# Designing a nanobody against a TonB C-terminal domain protein

The target was a TonB C-terminal domain-containing protein from Flavobacterium.

Target sequence: MKKFVVLVLGLLFANLGFSKNEINQVEAPLQYNAVEVKPLFPGGMGEFMMFVMKNYQAPENEEGEVLTGTIHVSIIIDKEGNVTNVQILRDLGNAGKEVKRVLAKCPKWTPGRNKGENVAVEYNFPITIK

Starting nanobody, numbered sequentially rather than by an antibody scheme: EVQLVESGGGLVQPGGSLTLSCAASGFTFRKYLFAWYRQAPGKKRELVAGIRRRILILYMDSVKGRFTISRDNAKNSVYLQMNSLRAEDTAVYYCARLRAGRGEGGGPDHWGQGTLVTVSS

The two are predicted to dock like this:
Amino acid sequence: MKKFVVLVLGLLFANLGFSKNEINQVEAPLQYNAVEVKPLFPGGMGEFMMFVMKNYQAPENEEGEVLTGTIHVSIIIDKEGNVTNVQILRDLGNAGKEVKRVLAKCPKWTPGRNKGENVAVEYNFPITIK
Amino acid sequence: EVQLVESGGGLVQPGGSLTLSCAASGFTFRKYLFAWYRQAPGKKRELVAGIRRRILILYMDSVKGRFTISRDNAKNSVYLQMNSLRAEDTAVYYCARLRAGRGEGGGPDHWGQGTLVTVSS
Repeated sequence: MKKFVVLVLGLLFANLGFSKNEINQVEAPLQYNAVEVKPLFPGGMGEFMMFVMKNYQAPENEEGEVLTGTIHVSIIIDKEGNVTNVQILRDLGNAGKEVKRVLAKCPKWTPGRNKGENVAVEYNFPITIK
Repeated sequence: EVQLVESGGGLVQPGGSLTLSCAASGFTFRKYLFAWYRQAPGKKRELVAGIRRRILILYMDSVKGRFTISRDNAKNSVYLQMNSLRAEDTAVYYCARLRAGRGEGGGPDHWGQGTLVTVSS
């Protein structure tokens, strides 16, 4: 490589290598079913389901009807136990907006652990509306 | 007076099926949420599935794809269809009533007396 290109690559490699390591370790959440110690909602995952069910207010369409189907939701429970990155993977009308409102009220969870360390965990779950 | 009466429990072989019923009376059924809980010997009572009026159905991961909760507002009844039963599903199953609402507190405000499900070869 030319000297200028080597210098630029050296600087980019140093920055990218340093940032890449941190990003890969921090931004790569484990899947819920693959983590050694699963994150836990206060009182257990049953309490999480009840929290969602009790707080959810189904939106109606303009004709006063509630749409039926399944909302697919993804959340990240980070290393501090905070619910972050709430994503609606498959929405049902405007129901995903209501799901995000409810999940914004989540208390802090007990974080997941892997090899003795707190880790970020992605948890995917469906909400079925009949 | 508020009553929840479970029925349909019994002895079944692994891989079998049962339908549990919960007959509700003494309140306006349509206004409430319902859930099935279970308690295995020596364990804490745990949620199995919940249903809100027309809309929200949630399952614990351990029963997802095998159990189906439903409700019939005309019959004031809640059901739990249990398929592909395993020994680990052996428990007393309870129907529970919950109020819809906001806040951190408030598990079930009424419980049935339970129905025993035994999964054994």

Every structure and every effect on binding described here was predicted by computer, and none was measured.

## The binder's CDR loops

The first mutant, L33I+I51E+L56I+G103E, left predicted binding unchanged. It exchanged leucine for isoleucine in CDR1 and CDR2 and added acidic side chains to CDR2 and CDR3. Neither it nor the starting nanobody could be placed reliably on the target, so there were no contacts to interpret. The starting sequence remained the baseline, the design on which the next mutant was built and against which it was compared.

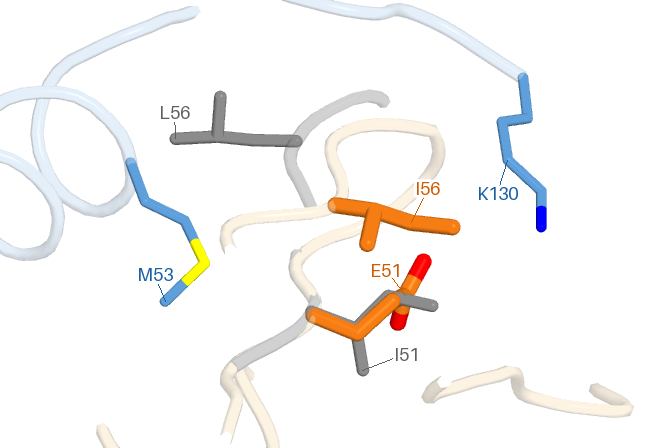
Binder mutations L56I+I51E near target M53 and K130, with the old binder overlaid on the new pose, old side chains in gray, new ones in orange and target residues in blue. Dashes in these pictures mark polar contacts in a single prediction; the text follows the consensus of the predictions, so the two can differ.

R102M+G107N, both in CDR3, was computed to be neutral and was not kept. One mutation removed a positive charge and the other replaced a flexible glycine with a polar residue, but the nanobody's position stayed uncertain.

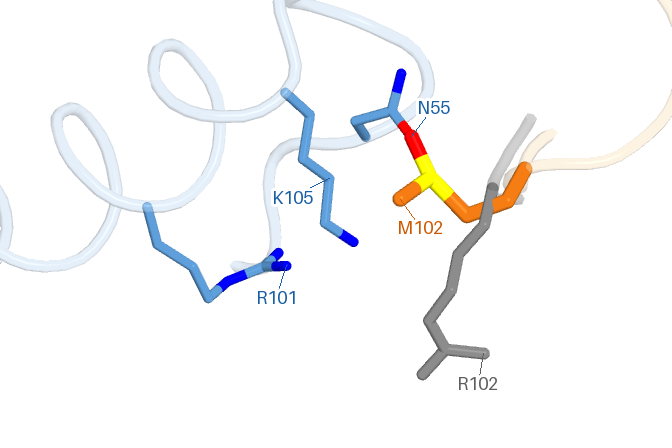
Binder mutation R102M with target N55, R101 and K105.

For L58E+G105Y, the predicted effect was negative. A hydrophobic CDR2 residue became acidic, and a CDR3 glycine became aromatic. With no dependable structure before or after, the loss could not be traced to a contact, and the baseline stood.

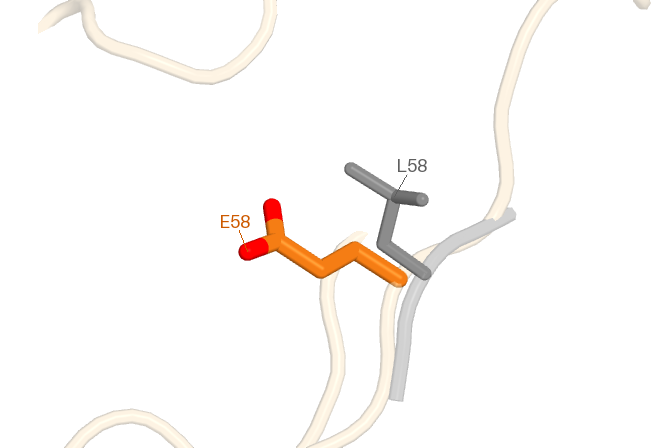
Binder mutation L58E, with the old binder overlaid on the new pose and no target residue near enough to draw.

G101T+R102P improved predicted binding and became the baseline. The nanobody now took up a defined position, with CDR3 near the end of a target helix. Binder T101 lightly contacted target K54, and binder P102 grazed target K54, N55 and Q57. Such faint contacts hardly explained the gain. Losing a glycine and adding a proline may have stiffened the loop, and removing an arginine may have eased repulsion near the target's lysine.

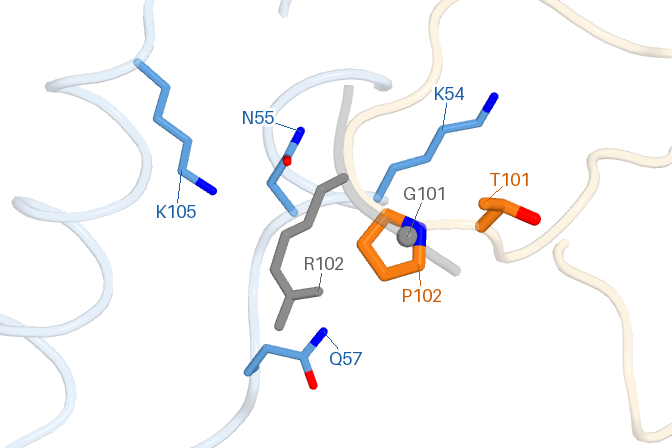
Binder mutations G101T+R102P with target K54, N55, Q57 and K105.

## CDR2 and the target's helix and strand

I51Y+R52W+R99Q+G106K was expected to hurt binding severely and was discarded. In the baseline's CDR2, R52 had rested against target M53 and hydrogen-bonded to the backbone of target M53 and Y56, while I51 just reached target M53. In CDR3, the backbone of G106 had hydrogen-bonded to target K54, which binder R99 also brushed. The mutant had no reliable placement. Tryptophan may have been unable to replace the arginine's bonds, and the new lysine may have repelled target K54.

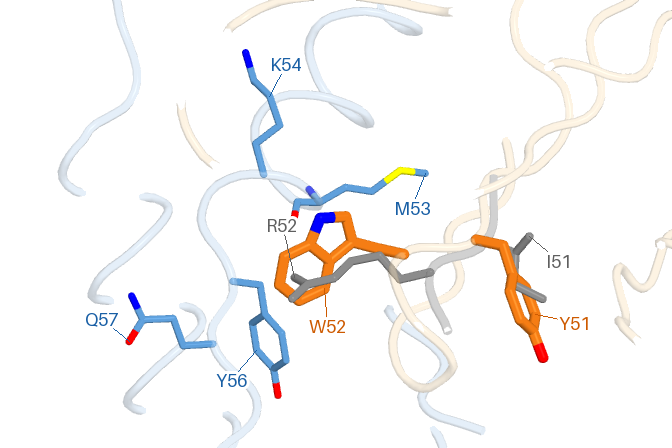
Binder mutations I51Y+R52W with target M53, K54, Y56 and Q57.

Predicted binding was reduced by G50P+I57A, so the baseline stayed. Binder G50 had been in slight contact with M50 and M53 of the target helix, and binder I57 with I127 and T128 of the target strand. After these CDR2 changes, the binding mode was uncertain. Proline lacks a backbone NH and may have distorted the start of CDR2, while alanine offered the target strand less surface.

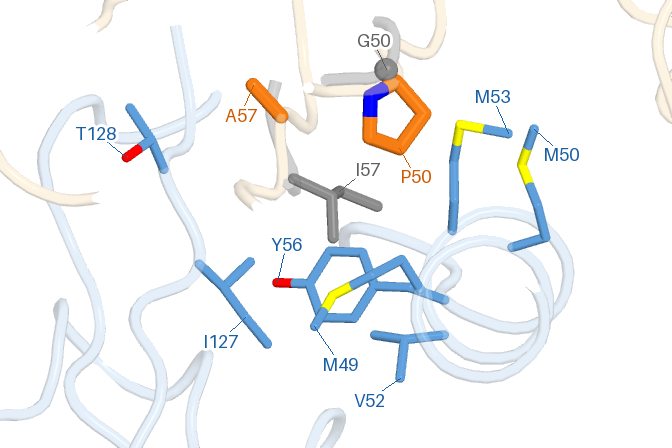
Binder mutations G50P+I57A with target residues including M50, M53, I127 and T128.

L33V+R54Q+I57T+L98I was computed to be unfavorable and was dropped. Binder L33 in CDR1 and L98 in CDR3 had packed against target M53 and M50, respectively. Binder R54 had shared a backbone hydrogen bond with target K130, and binder I57 had skimmed the strand. The mutant could not be positioned with confidence. Its beta-branched valine and isoleucine may have fitted the methionines less well, although none of the four mutations was isolated.

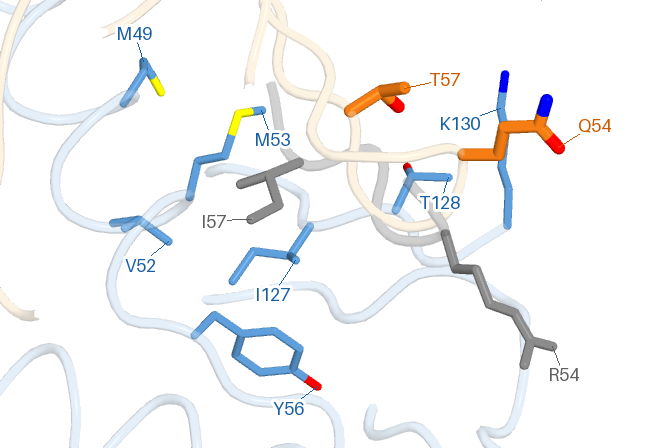
Binder mutations R54Q+I57T with target residues including I127, T128 and K130.

L33I+R54K+I55Y+P102N made no appreciable difference to predicted binding. Binder I33 reached target K54 as well as M53. Binder Y55 kept the isoleucine's contact with target I129, added target A58 and V66, and took over from binder position 54 the backbone bond to target K130. In CDR3, N102 hydrogen-bonded to target K105, and T101 gained a backbone bond to target K54. The richer contacts did not explain the flat outcome, and the mutant was not carried forward.

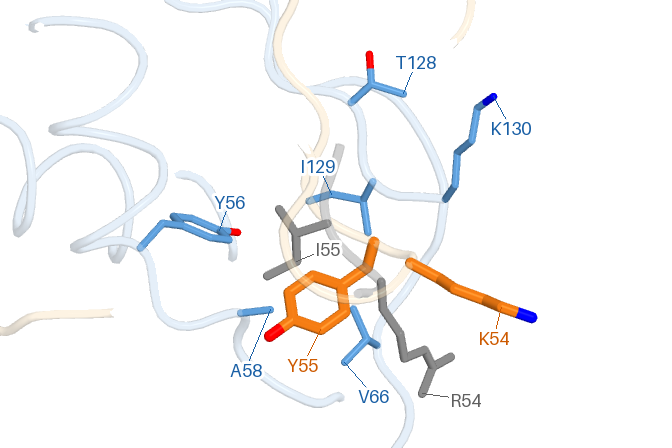
Binder mutations R54K+I55Y with target residues including A58, V66, I129 and K130.

The predicted effect of I57M+L58W was strongly negative, and both mutations were discarded. Binder L58 had lain against target M49 and M53, with binder I57 at the edge of the strand, but the mutant found no well-defined position. A large, rigid indole may have been too much for the space beside those methionines.

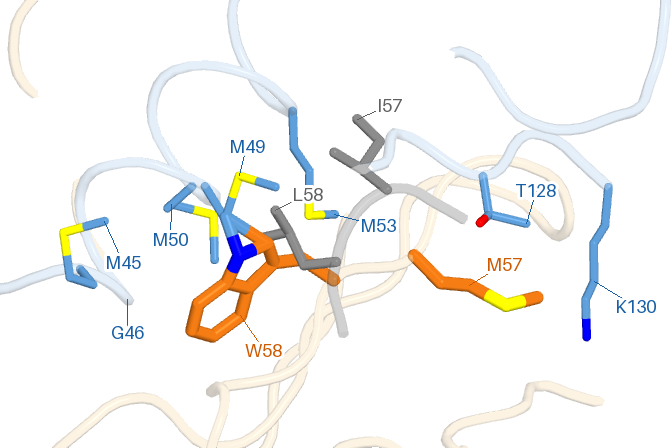
Binder mutations I57M+L58W with target residues including M49, M53, T128 and K130.

L56S+L58V was expected to reduce affinity and was not kept. Binder L56 had loosely contacted target I127, T128 and I129, while binder L58 covered the helix methionines. Again, the mutant's placement was unreliable. Both replacements were smaller and serine was also polar, which suggested that CDR2 needed enough hydrophobic reach to span helix and strand.

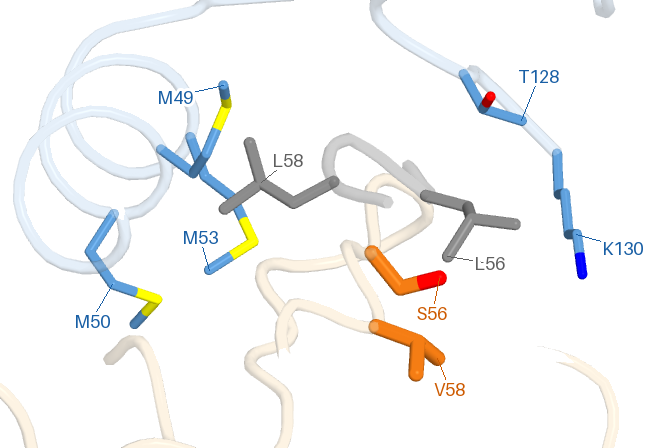
Binder mutations L56S+L58V with target M49, M50, M53, T128 and K130.

With R54W+L56V, predicted binding was unchanged, and so was the baseline. Binder W54 leaned on target V66 but lacked the arginine's backbone bond to target K130. Binder V56 nestled against target M53, Y56 and I129, where leucine had made only light strand contacts. Position 56 thus appeared to tolerate a smaller side chain that stayed hydrophobic.

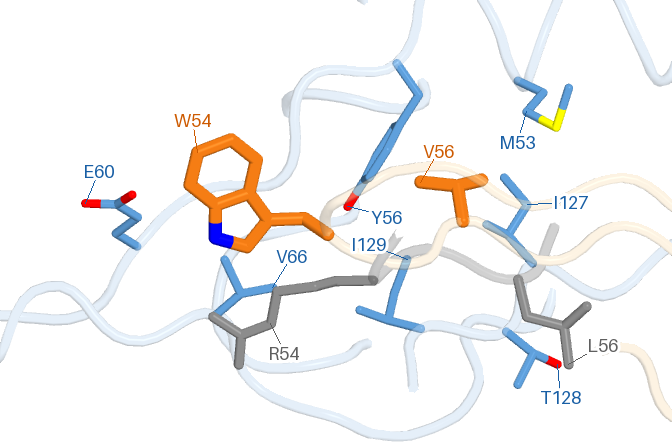
Binder mutations R54W+L56V with target residues including M53, Y56, V66 and I129.

R54Y+I55R+L58M+A100M was expected to enhance affinity and became the baseline. Binder M58 retained the leucine's contacts with target M49 and M53 and extended to target V52, F125 and I127. An unbranched, flexible side chain plausibly suited this hydrophobic groove between helix and strand, though it could not be credited alone. The backbone bond to target K130 moved from binder position 54 to R55, while binder Y54 and M100 made only glancing contacts. Elsewhere, binder L33 gained packing against target M50, binder L56 settled onto target I127 and I129, and binder G103 lost a backbone bond to target N55.

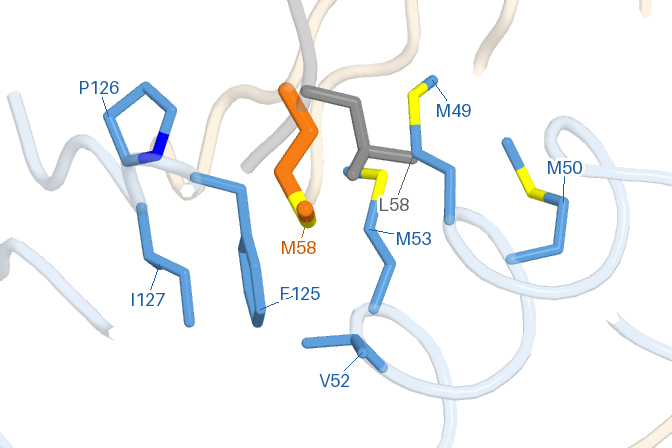
Binder mutation L58M with target residues including M49, V52, M53, F125 and I127.

## The helix face around target M53 and K54

L33I+E104P sharply reduced predicted binding and was rejected. Binder position 33 kept its contact with target M53 but exchanged target M50 for K54. Neither glutamate nor proline at binder position 104 touched the target consistently. Because L33I had been tolerated in earlier combinations, proline may have forced an unsuitable shape on CDR3. Alternatively, the recently acquired contact with target M50 may have mattered in this baseline.

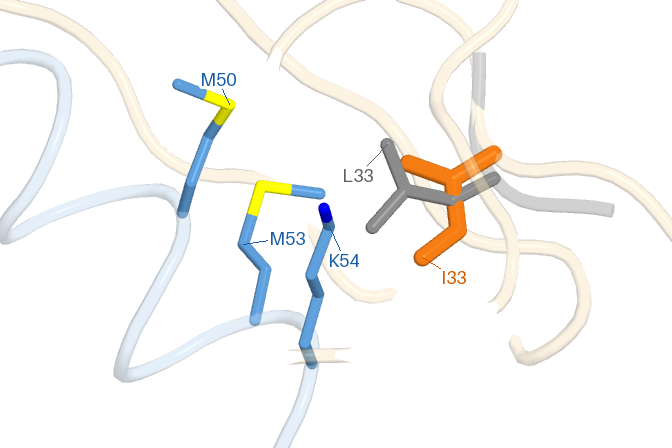
Binder mutation L33I with target M50, M53 and K54.

R52N+E104S was computed to be strongly favorable and was adopted as the baseline. Binder N52 preserved the packing against target M53 and the hydrogen bond to its backbone, losing only the bond to target Y56. Binder S104 just reached target K54. Binder Y54 now lay against target Y56 and Q57, and binder L33 added target K54. The compact asparagine may have let its neighbors settle closer, although the serine's share of the gain was unknown.

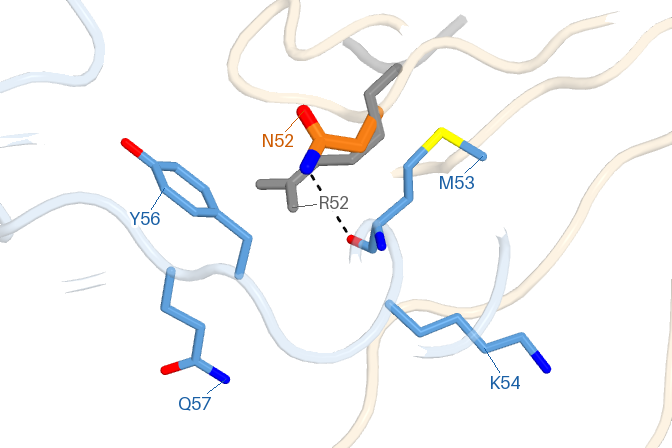
Binder mutation R52N with target M53, K54, Y56 and Q57.

For L33A+N52W, the expected result was a large loss of affinity, and the baseline was retained. Alanine gave up the leucine's contacts with target M50, M53 and K54. Binder W52 pressed against target M53 and K54 but lacked the asparagine's hydrogen bond. Binder Y54 lost target Y56 and Q57, and binder M58 lost target M53. New contacts between framework D61 and target Y123 evidently did not compensate. Shrinking one central residue while enlarging another probably shifted the nanobody on the helix.

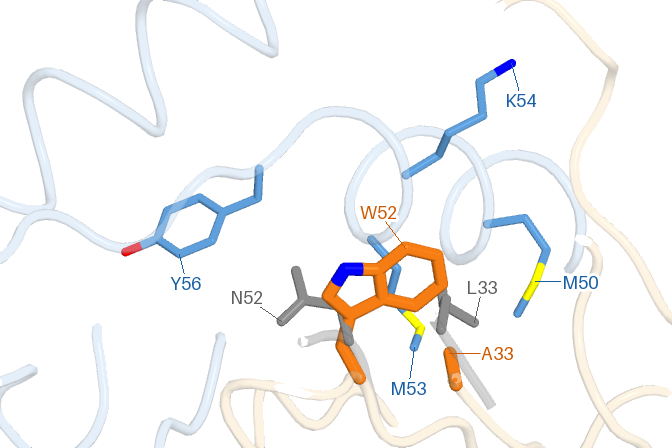
Binder mutations L33A+N52W with target M50, M53, K54 and Y56.

L98A+S104I, both in CDR3, was expected to help binding and was carried forward. Binder L98 had packed against target M50 and K54, whereas alanine only grazed M50, and framework L47 also lost its contact with that methionine. In return, binder I104 reached target F51 and P107. Covering this hydrophobic patch, which serine had not contacted, plausibly outweighed the losses.

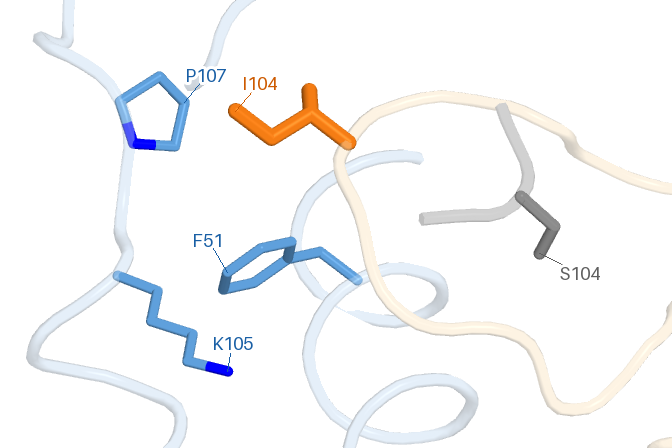
Binder mutation S104I with target F51, K105 and P107, the old binder overlaid on the new pose.

## The target loop around E60

R53K+G106P was neutral for predicted binding and was not adopted. Binder R53 had formed a salt bridge with target E60, but lysine made no lasting contact. In CDR3, the backbone of P106 hydrogen-bonded to target K54, and P108 gained contact with target M50. These gains may have offset the lost salt bridge, or the bridge may have contributed little.

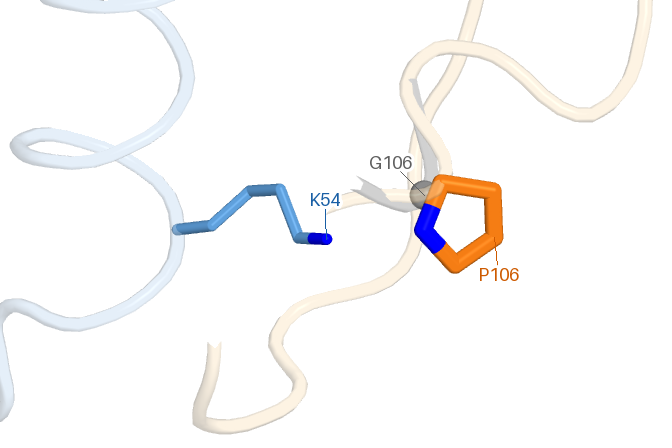
Binder mutation G106P with target K54.

R53E+L56R+T101I+G107R was computed to be highly unfavorable and was discarded. Glutamate replaced the arginine paired with target E60, inviting repulsion, and arginine replaced the leucine lying against target Y56, I127 and I129, where a charge would be costly to bury. Binder T101 and G107 had made little or no contact. The CDR2 changes were therefore the likelier causes, but the mutant gave no trustworthy structure to confirm this.

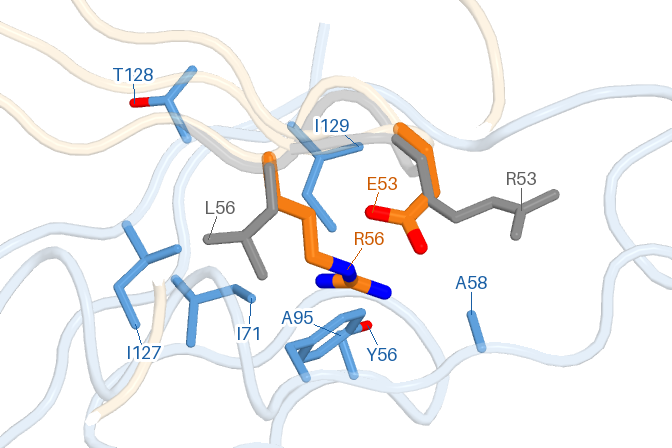
Binder mutations R53E+L56R with target residues including Y56, I127 and I129, the mutant overlaid on the baseline's pose.

## The interface as a whole

The best design was the baseline established by L98A+S104I. Relative to the start it carried R52N+R54Y+I55R+L58M+L98A+A100M+G101T+R102P+E104I, with greatly improved predicted binding and a confidently modelled interface.

Final sequence: EVQLVESGGGLVQPGGSLTLSCAASGFTFRKYLFAWYRQAPGKKRELVAGINRYRLIMYMDSVKGRFTISRDNAKNSVYLQMNSLRAEDTAVYYCARARMTPGIGGGPDHWGQGTLVTVSS

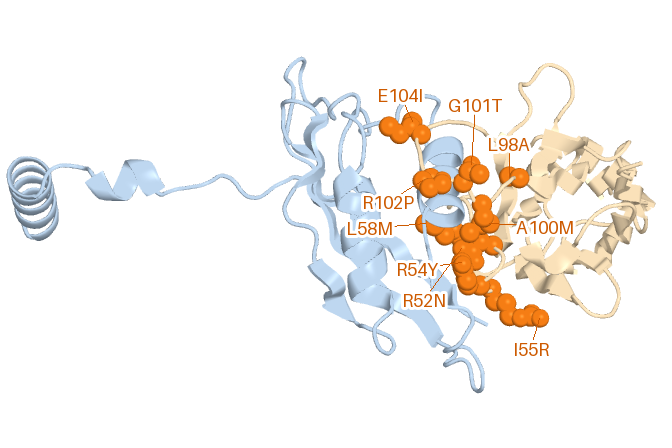
The final complex, with the target in pale blue, the binder in pale orange and side chains that differ from the start as orange spheres.

The predictions favored a binder that covered the hydrophobic surface between the target's helix and strand. Flexible methionine at binder position 58 spanned the two, leucine at 56 met target Y56, I127 and I129, and leucine at 33 covered target M50, M53 and K54. Framework L47 and M60 extended the packing around target M49, and hydrophobic isoleucine at binder position 104 reached target F51 and P107.

Around this core, they favored a compact hydrogen-bonding residue at binder position 52, facing the backbone of target M53, and tyrosine at 54 along target Y56 to A58. The backbones of binder R55 and I57 paired with target K130 and T128, and those of binder G103 and G105 bonded to target N55 and K54. Binder R30 and R53 formed salt bridges with target E60, although the R53 bridge appeared replaceable.

The predictions disfavored mutants with tryptophan at binder position 52 or 58, shortened side chains at 33 or 58, polar or charged residues at 56 or 58, an acid at 53, or proline at 50 or 104. Because mutations always came in groups, each of these preferences remained an inference.